# Sequence edits in a minibinder against a Bacillaceae Hsp90 ATPase activator homologue

The target is the Activator of Hsp90 ATPase homologue 1/2-like C-terminal domain-containing protein from Bacillaceae.

Target sequence: MIARIEKLDQVKTAVYVRRLNHSAAEVWAYLTENEKLKQWFAELEIQSLEPGGTIHFNFGDGNYEQIEILDVETNKRFSFTWPPKNTVRFELKETAGGCELTFREFLYEIDDHTAKDLTGWHVCLDVIEALLDGKSIENRKEYWEKYYPIYHALMGL

Starting binder sequence: MSERKRELLERLRKLKKRVKNPEAKEMIEDFLETRAASGDATPDEIERVIQEAFRIEMLSSFMQ

Backbone model:
């Protein structure tokens, strides 16, 4: 499902809704447990899972950049900063068939790279769903290139 | 130059060596050759470039 652009409190927000056949706890594990998190975003590593905690973006040589965790409520909400000035938020709602995942990026800044970033999050969400389903996406670059024109057009409006 | 500015410039030079994305690398090189070389870059400008280059490098991560 392609993201929608909404205004929330005067901030443009990209909103992705995914209906998953897995419990909120199973989905939560893929967002917050490092061994599962690295399967969909290899460079990210949570240091402390709490508000004010840190996620490292690892370069693989011992160097990293820091991402700040803003909100954590187990099985419900996980939010952190996203460079340069944006924030992202995962929200999970239990359903009879599993879980509804709502992902938001709050676009405090929009620029030439915004559509590329939104395409990236689309791919991440598809990879998370595939992993939960016991599947894989074998060529993420090709998958990203398929969706990029759609998100480029979405931001052009 | 302040200690914060010196530390941020060192971080930026290290980041230049680590990024693989050509656009991120070019952004850092241009900044170092212009704003940093003139001595006029503020710590906040350096931090901004670090974050922008980091963002561009992360685009490659989405594809892996």

All structures of the target and binder are computed models, and the binding outcomes drawn from them are predictions, not measurements.

(1) With the Arg11Leu edit in helix 1 of the binder, predicted binding to the target drops sharply. Arg11 forms a salt bridge with target Glu65, whereas the shorter, uncharged leucine finds no lasting partner. Binder Glu52 and Phe54 also lose their packing against target Pro84 and Ile67, respectively. The charge pair probably helps hold the binder in position. The starting design remains the parent sequence, on which the next variant is built.

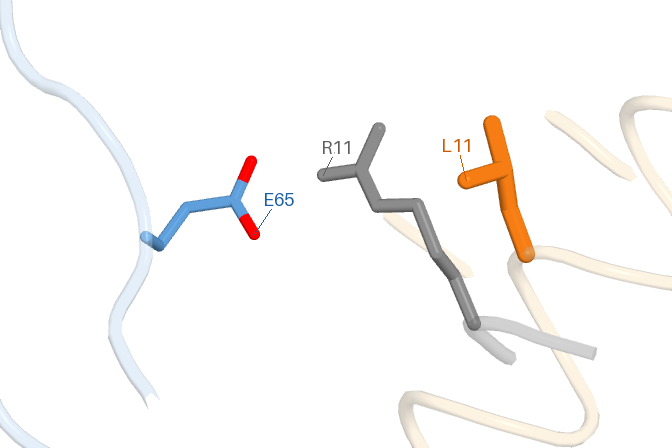
The Arg11Leu edit near target Glu65, with the old side chain in gray, the new one in orange and the target in blue. Only one of the repeated predictions is pictured each time, with dashes for its possible hydrogen bonds; the text follows the consensus of the predictions, so the two can differ.

(2) Gln51His and Leu59Pro, applied together to helix 3, yield a far looser predicted binder. In the parent sequence, Gln51 rests against target Pro84 and Leu59 against target Lys116. The variant cannot be placed reliably on the target, so its contacts are unknown. Proline lacks the backbone NH needed for helical hydrogen bonding and plausibly distorts the helix, although the effects of the two edits cannot be separated. Neither is kept.

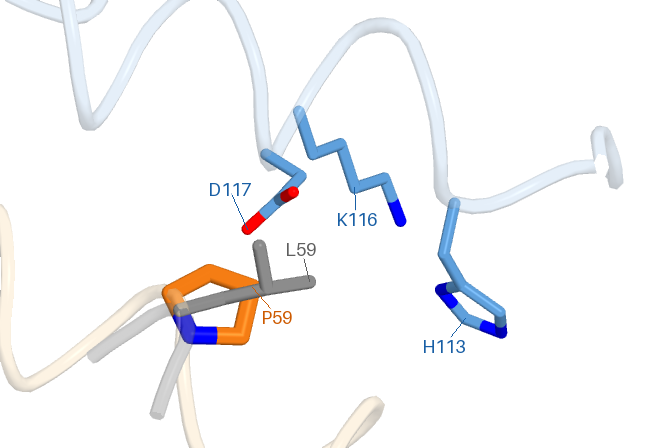
The Leu59Pro edit with target His113, Lys116 and Asp117.

(3) Variant Ser61Phe behaves in the model much like the parent sequence. Ser61, late in helix 3, touches target Phe41 and hydrogen-bonds to target Glu43; phenylalanine instead lies against target Glu43 and Phe57. Elsewhere, binder Arg18 gains a salt bridge to target Glu65, while the binder's C-terminus loses contacts with target Arg140 and Lys141. Gains and losses appear to cancel, and serine is retained.

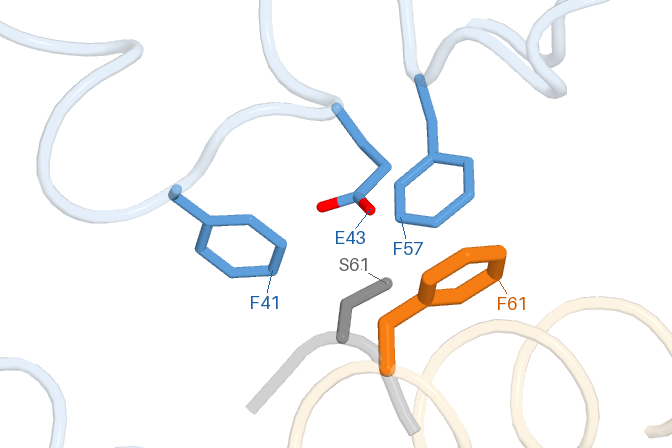
The Ser61Phe edit with target Phe41, Glu43 and Phe57.

(4) The double edit Glu52Lys and Leu59Ile, in helix 3, is predicted to enhance affinity. Glu52 touches target Pro84 but places a negative charge near target Glu109 and Asp111, whereas lysine forms a salt bridge with Glu109. Ile59 keeps the leucine's contact with target Lys116 and adds target His113. Turning repulsion into attraction is a plausible source of the gain, but neither edit is tested alone. Both enter the parent sequence.

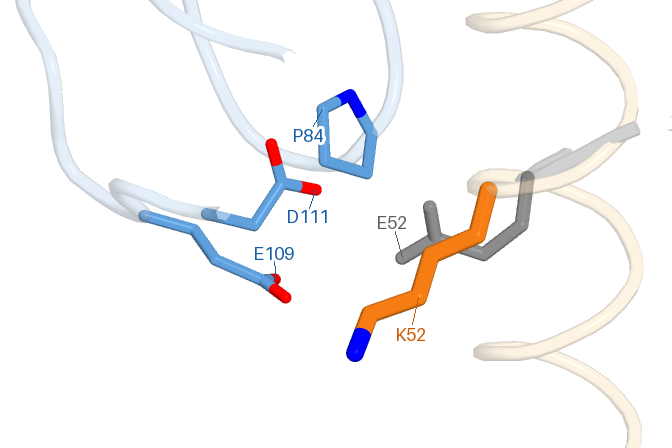
The Glu52Lys edit with target Pro84, Glu109 and Asp111.

(5) The computed outcome of Phe54Gln with Arg55Glu is a large loss of binding. In the middle of helix 3, Phe54 packs against target Phe57, Glu65 and Pro83; glutamine keeps Pro83 and hydrogen-bonds to Glu65 but gives up the aromatic contact. Arg55 forms a salt bridge with target Asp111 and hydrogen-bonds to the target backbone at Pro83 and His113. Glutamate loses these bonds and sets a like charge beside Asp111. Reduced packing, repulsion or both may be responsible, and both edits are discarded.

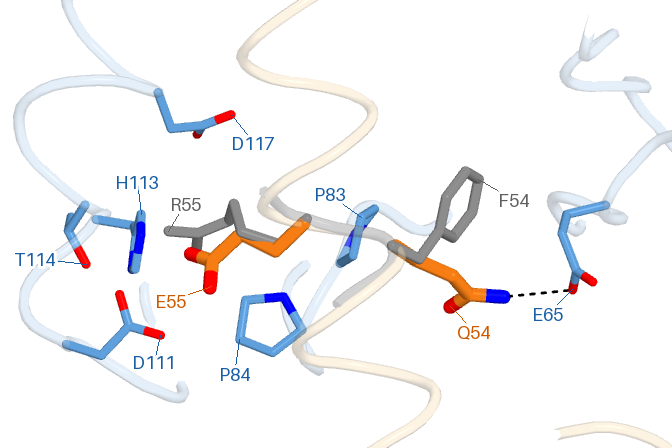
The Phe54Gln and Arg55Glu edits with target Glu65, Pro83, Pro84, Asp111 and His113.

(6) Swapped into the parent sequence, Phe62Met boosts predicted binding. Near the end of helix 3, both side chains occupy a largely nonpolar pocket lined by target Phe41, Trp82, Asp117, Gly120, Trp121 and Cys124. With methionine, the backbone also hydrogen-bonds to target Arg140, and binder Arg55 gains a hydrogen bond to target Thr114. Because the pocket partners are unchanged, the flexible side chain may simply fit them better than a rigid ring does. The edit is carried forward.

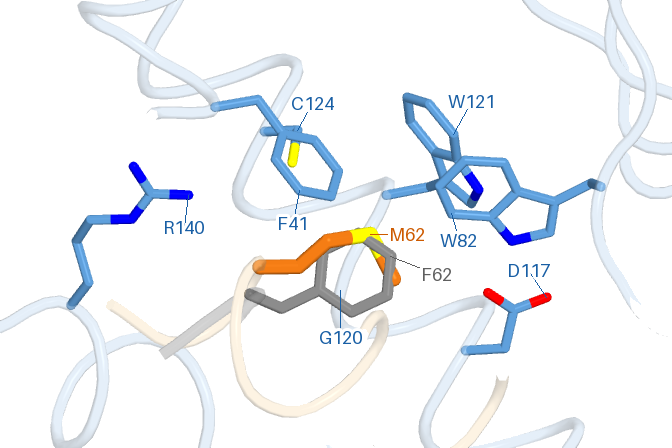
The Phe62Met edit with target Phe41, Trp82, Trp121, Cys124 and Arg140.

(7) With Met58Phe, modelled binding falls steeply. Position 58 lies one helical turn before binder Met62, and either side chain contacts target Phe57, Ile67, Trp82 and Pro83, so these partners alone do not explain the loss. Nearby, binder Phe54 loses target Ile67, and the Met62 backbone loses its bond to target Arg140. One interpretation is that the bulkier ring disturbs the seating of the helix. Met58 stays.

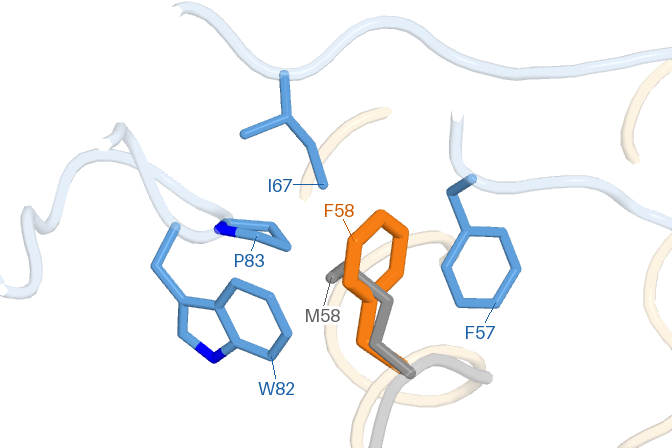
The Met58Phe edit with target Phe57, Ile67, Trp82 and Pro83.

(8) Phe54Tyr, applied to the parent sequence, yields a looser binder in the prediction. Tyrosine preserves packing against target Phe57, Glu65 and Pro83 but not Ile67. Further along the helix, binder Arg48 loses its salt bridge to target Glu109, and binder Gln51 leaves target Pro84. The added hydroxyl makes no hydrogen bond to the target, so it may bring bulk and polarity without compensation. The edit is not adopted.

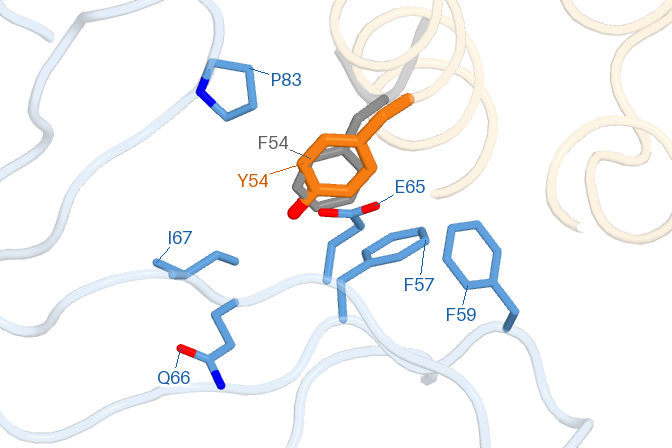
The Phe54Tyr edit with target Phe57, Glu65, Ile67 and Pro83.

(9) Variant Phe54Met is predicted to bind about as well as the parent sequence. Methionine retains target Phe57, Glu65 and Pro83 and exchanges target Ile67 for target Phe59. Nonpolar character therefore seems to matter more here than an aromatic ring. The bond between the binder's Met62 backbone and target Arg140 also disappears, suggesting that neither it nor the Ile67 contact is indispensable. Phe54 is retained.

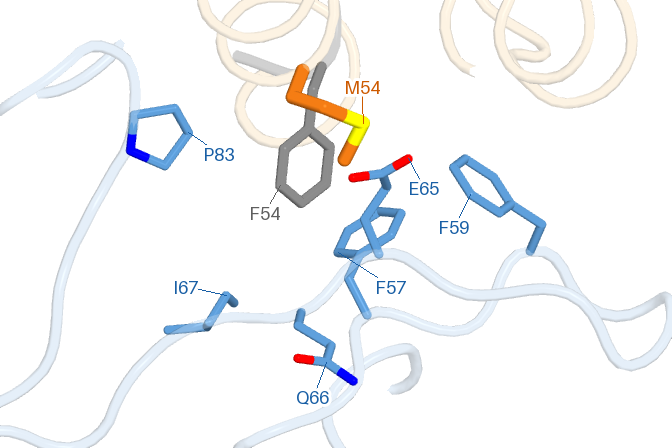
The Phe54Met edit with target Phe57, Phe59, Glu65, Ile67 and Pro83.

(10) The Arg48Tyr edit is classed as affinity-enhancing by the model. Arg48, early in helix 3, pairs with target Glu109 but sits near the like charge of target Lys85. Tyrosine lies against target Pro84, Lys85 and Glu109 and hydrogen-bonds to Glu109. Binder Lys52 gains contact with Pro84 and a salt bridge to target Asp111, although binder Arg55 loses contacts with target Pro83 and His113. A neutral ring with a polar tip probably suits this patch of mixed charge. Tyr48 joins the parent sequence.

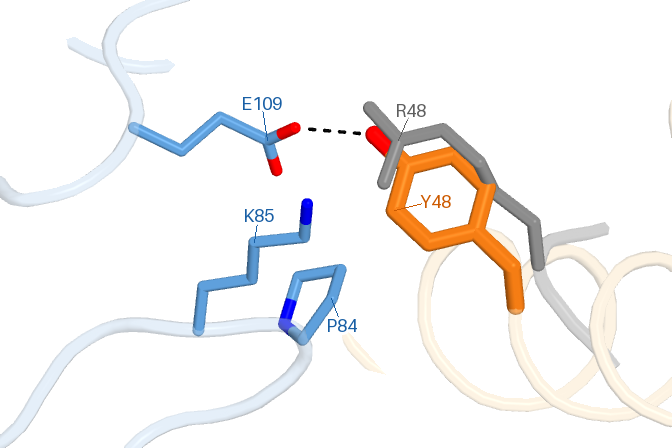
The Arg48Tyr edit with target Pro84, Lys85 and Glu109.

(11) The outcome of Met63Glu is no real change in predicted binding. At the end of helix 3, Met63 leans on target Trp144 and shares a main-chain hydrogen bond with target Lys141. Glutamate contacts both residues and replaces that bond with a salt bridge to Lys141. The exchange appears to be an even one, and Met63 is kept.

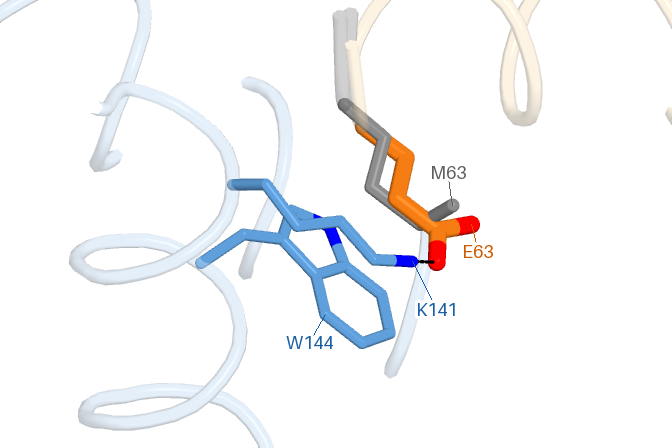
The Met63Glu edit with target Lys141 and Trp144.

(12) Introduced into the parent sequence, Arg55Lys leaves computed binding essentially unaltered. Lysine preserves the packing against target Pro84 and Asp117 and the salt bridge to target Asp111. It lacks the arginine's salt bridge to Asp117 and its hydrogen bond to target Thr114. A positive charge that reaches Asp111 may thus supply most of what this position offers. Arg55 remains.

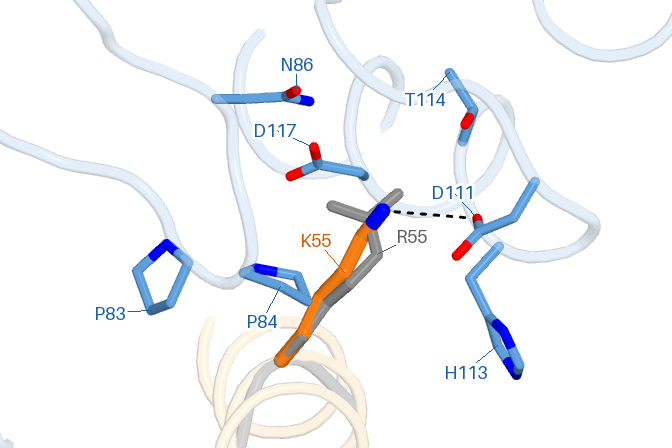
The Arg55Lys edit with target Pro84, Asp111, Thr114 and Asp117.

(13) With Met62Tyr, binding drops according to the model. Tyrosine still packs against target Phe41, Gly120 and Cys124, and it hydrogen-bonds to target Trp82, Asp117 and Trp121. However, the methionine's packing against the tryptophans is lost, as is the backbone bond to target Arg140. The new hydrogen bonds apparently do not repay the cost of fitting a larger, more polar ring into this pocket, in line with the earlier preference for methionine over phenylalanine. The edit is dropped.

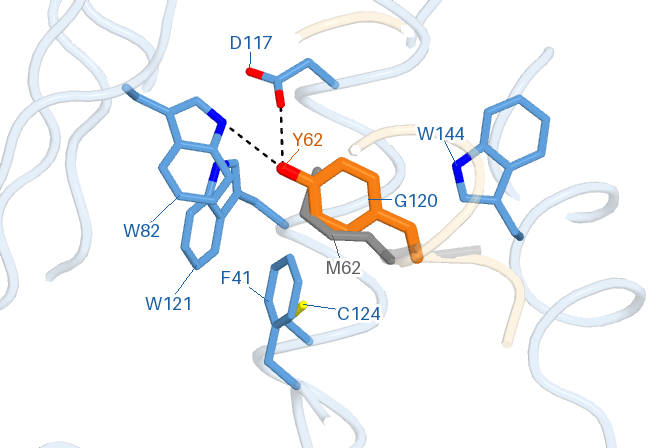
The Met62Tyr edit with target Phe41, Trp82, Asp117, Trp121 and Cys124.

(14) Leu15Tyr and Ile59Val together yield a binder predicted to match the parent sequence. In helix 1, Leu15 touches target Phe59 and Glu65; tyrosine keeps the former contact and hydrogen-bonds to the latter residue. In helix 3, valine retains the isoleucine's contacts with target Lys116 and Asp117 and adds target His113, while binder Glu23 switches from His113 to Lys116. Both edits seem tolerated, though opposing effects could be cancelling. Neither is carried forward.

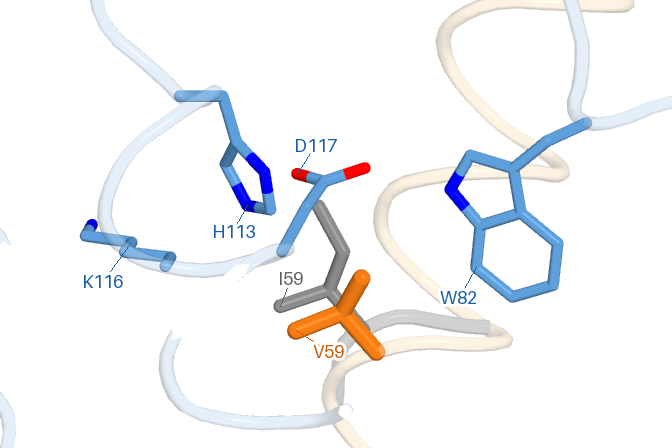
The Ile59Val edit with target Trp82, His113, Lys116 and Asp117.

(15) Variant Gln64Glu behaves as the equal of the parent sequence in modelled binding. This final residue lies beyond helix 3 and only grazes target Arg140, whether it is glutamine or glutamate. The added negative charge produces no salt bridge, perhaps because the chain end is mobile. Gln64 stays.

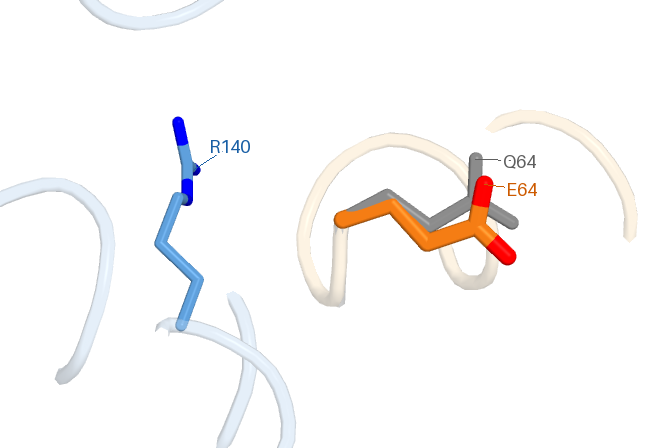
The Gln64Glu edit with target Arg140.

(16) The Glu23Asn edit in helix 2 is predicted to be affinity-neutral. Glu23 touches and hydrogen-bonds to target His113, whereas the shorter asparagine makes no persistent contact. Hydrogen bonds from binder Arg55 to target Thr114 and from the binder's Met62 backbone to target Arg140 also lapse, while Arg55 gains packing against target Pro83. The link from helix 2 to His113 seems to contribute little. The parent sequence is unchanged.

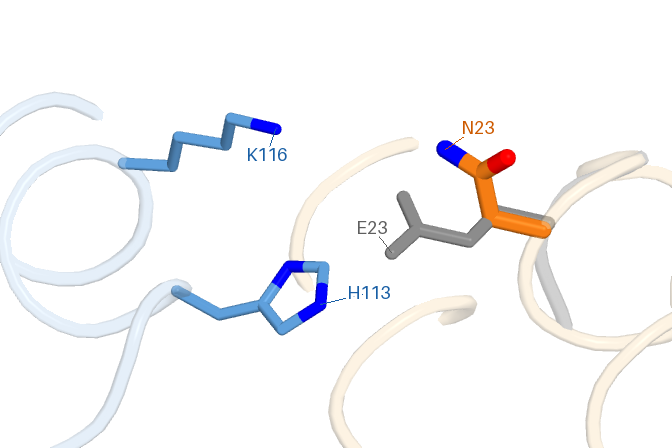
The Glu23Asn edit with target His113 and Lys116.

(17) Placed in the parent sequence, Ile59Thr makes no appreciable difference to expected binding. Isoleucine lies against target Lys116 and Asp117; threonine contacts target His113 and Lys116 and hydrogen-bonds to His113 and Asp117. Binder Glu23 again trades His113 for a salt bridge to Lys116. This polar stretch of the target appears to accept hydrogen bonding in place of some nonpolar bulk. Ile59 is retained.

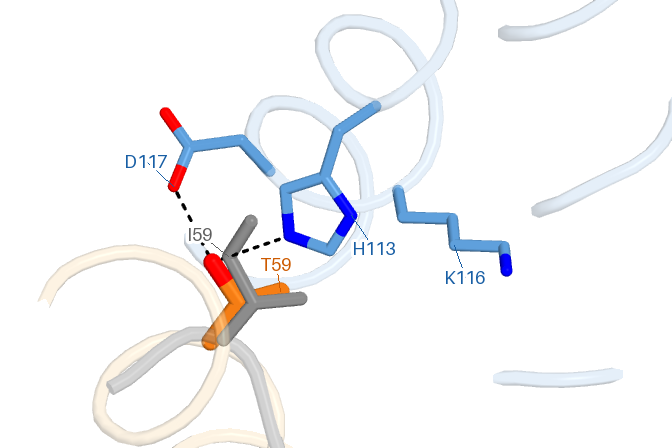
The Ile59Thr edit with target His113, Lys116 and Asp117.

The best design overall is variant 10, which carries Arg48Tyr, Glu52Lys, Leu59Ile and Phe62Met, all in helix 3. It is predicted to bind far better than the starting design, and its interface is modelled with confidence.

Final binder sequence: MSERKRELLERLRKLKKRVKNPEAKEMIEDFLETRAASGDATPDEIEYVIQKAFRIEMISSMMQ

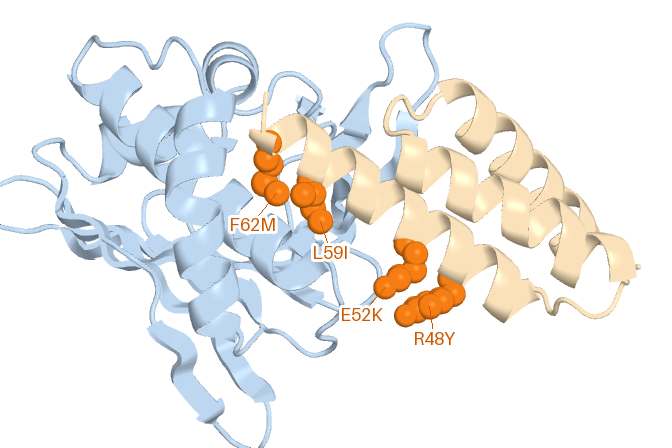
The final complex, with the target in pale blue, the binder in pale orange and the side chains that differ from the start as orange spheres.

The predictions favor an interface carried mainly by helix 3, with nonpolar side chains at binder positions 54, 58 and 62. Position 54 accepts phenylalanine or methionine against target Phe57 and Pro83. Methionine is preferred over phenylalanine at 58, beside target Trp82, and over both phenylalanine and tyrosine at 62, in the pocket around target Phe41, Trp82 and Trp121.

Around this core, the predictions favor matching the target's charges: arginine at binder position 11 opposite target Glu65, arginine or lysine at 55 opposite target Asp111, and probably lysine at 52, whose benefit is seen only together with Ile59. Tyrosine is favored at 48, where target Lys85 and Glu109 present opposite charges. Binder positions 15, 23, 61, 63 and 64 appear more permissive, and position 59 accommodates isoleucine, valine or threonine.

The models argue against removing the positive charge at binder position 11, placing aromatic rings at 58 or 62, and adding a polar group at 54. Acidic residues at 52 or 55 and proline at 59 also look best avoided, although that evidence comes from paired edits.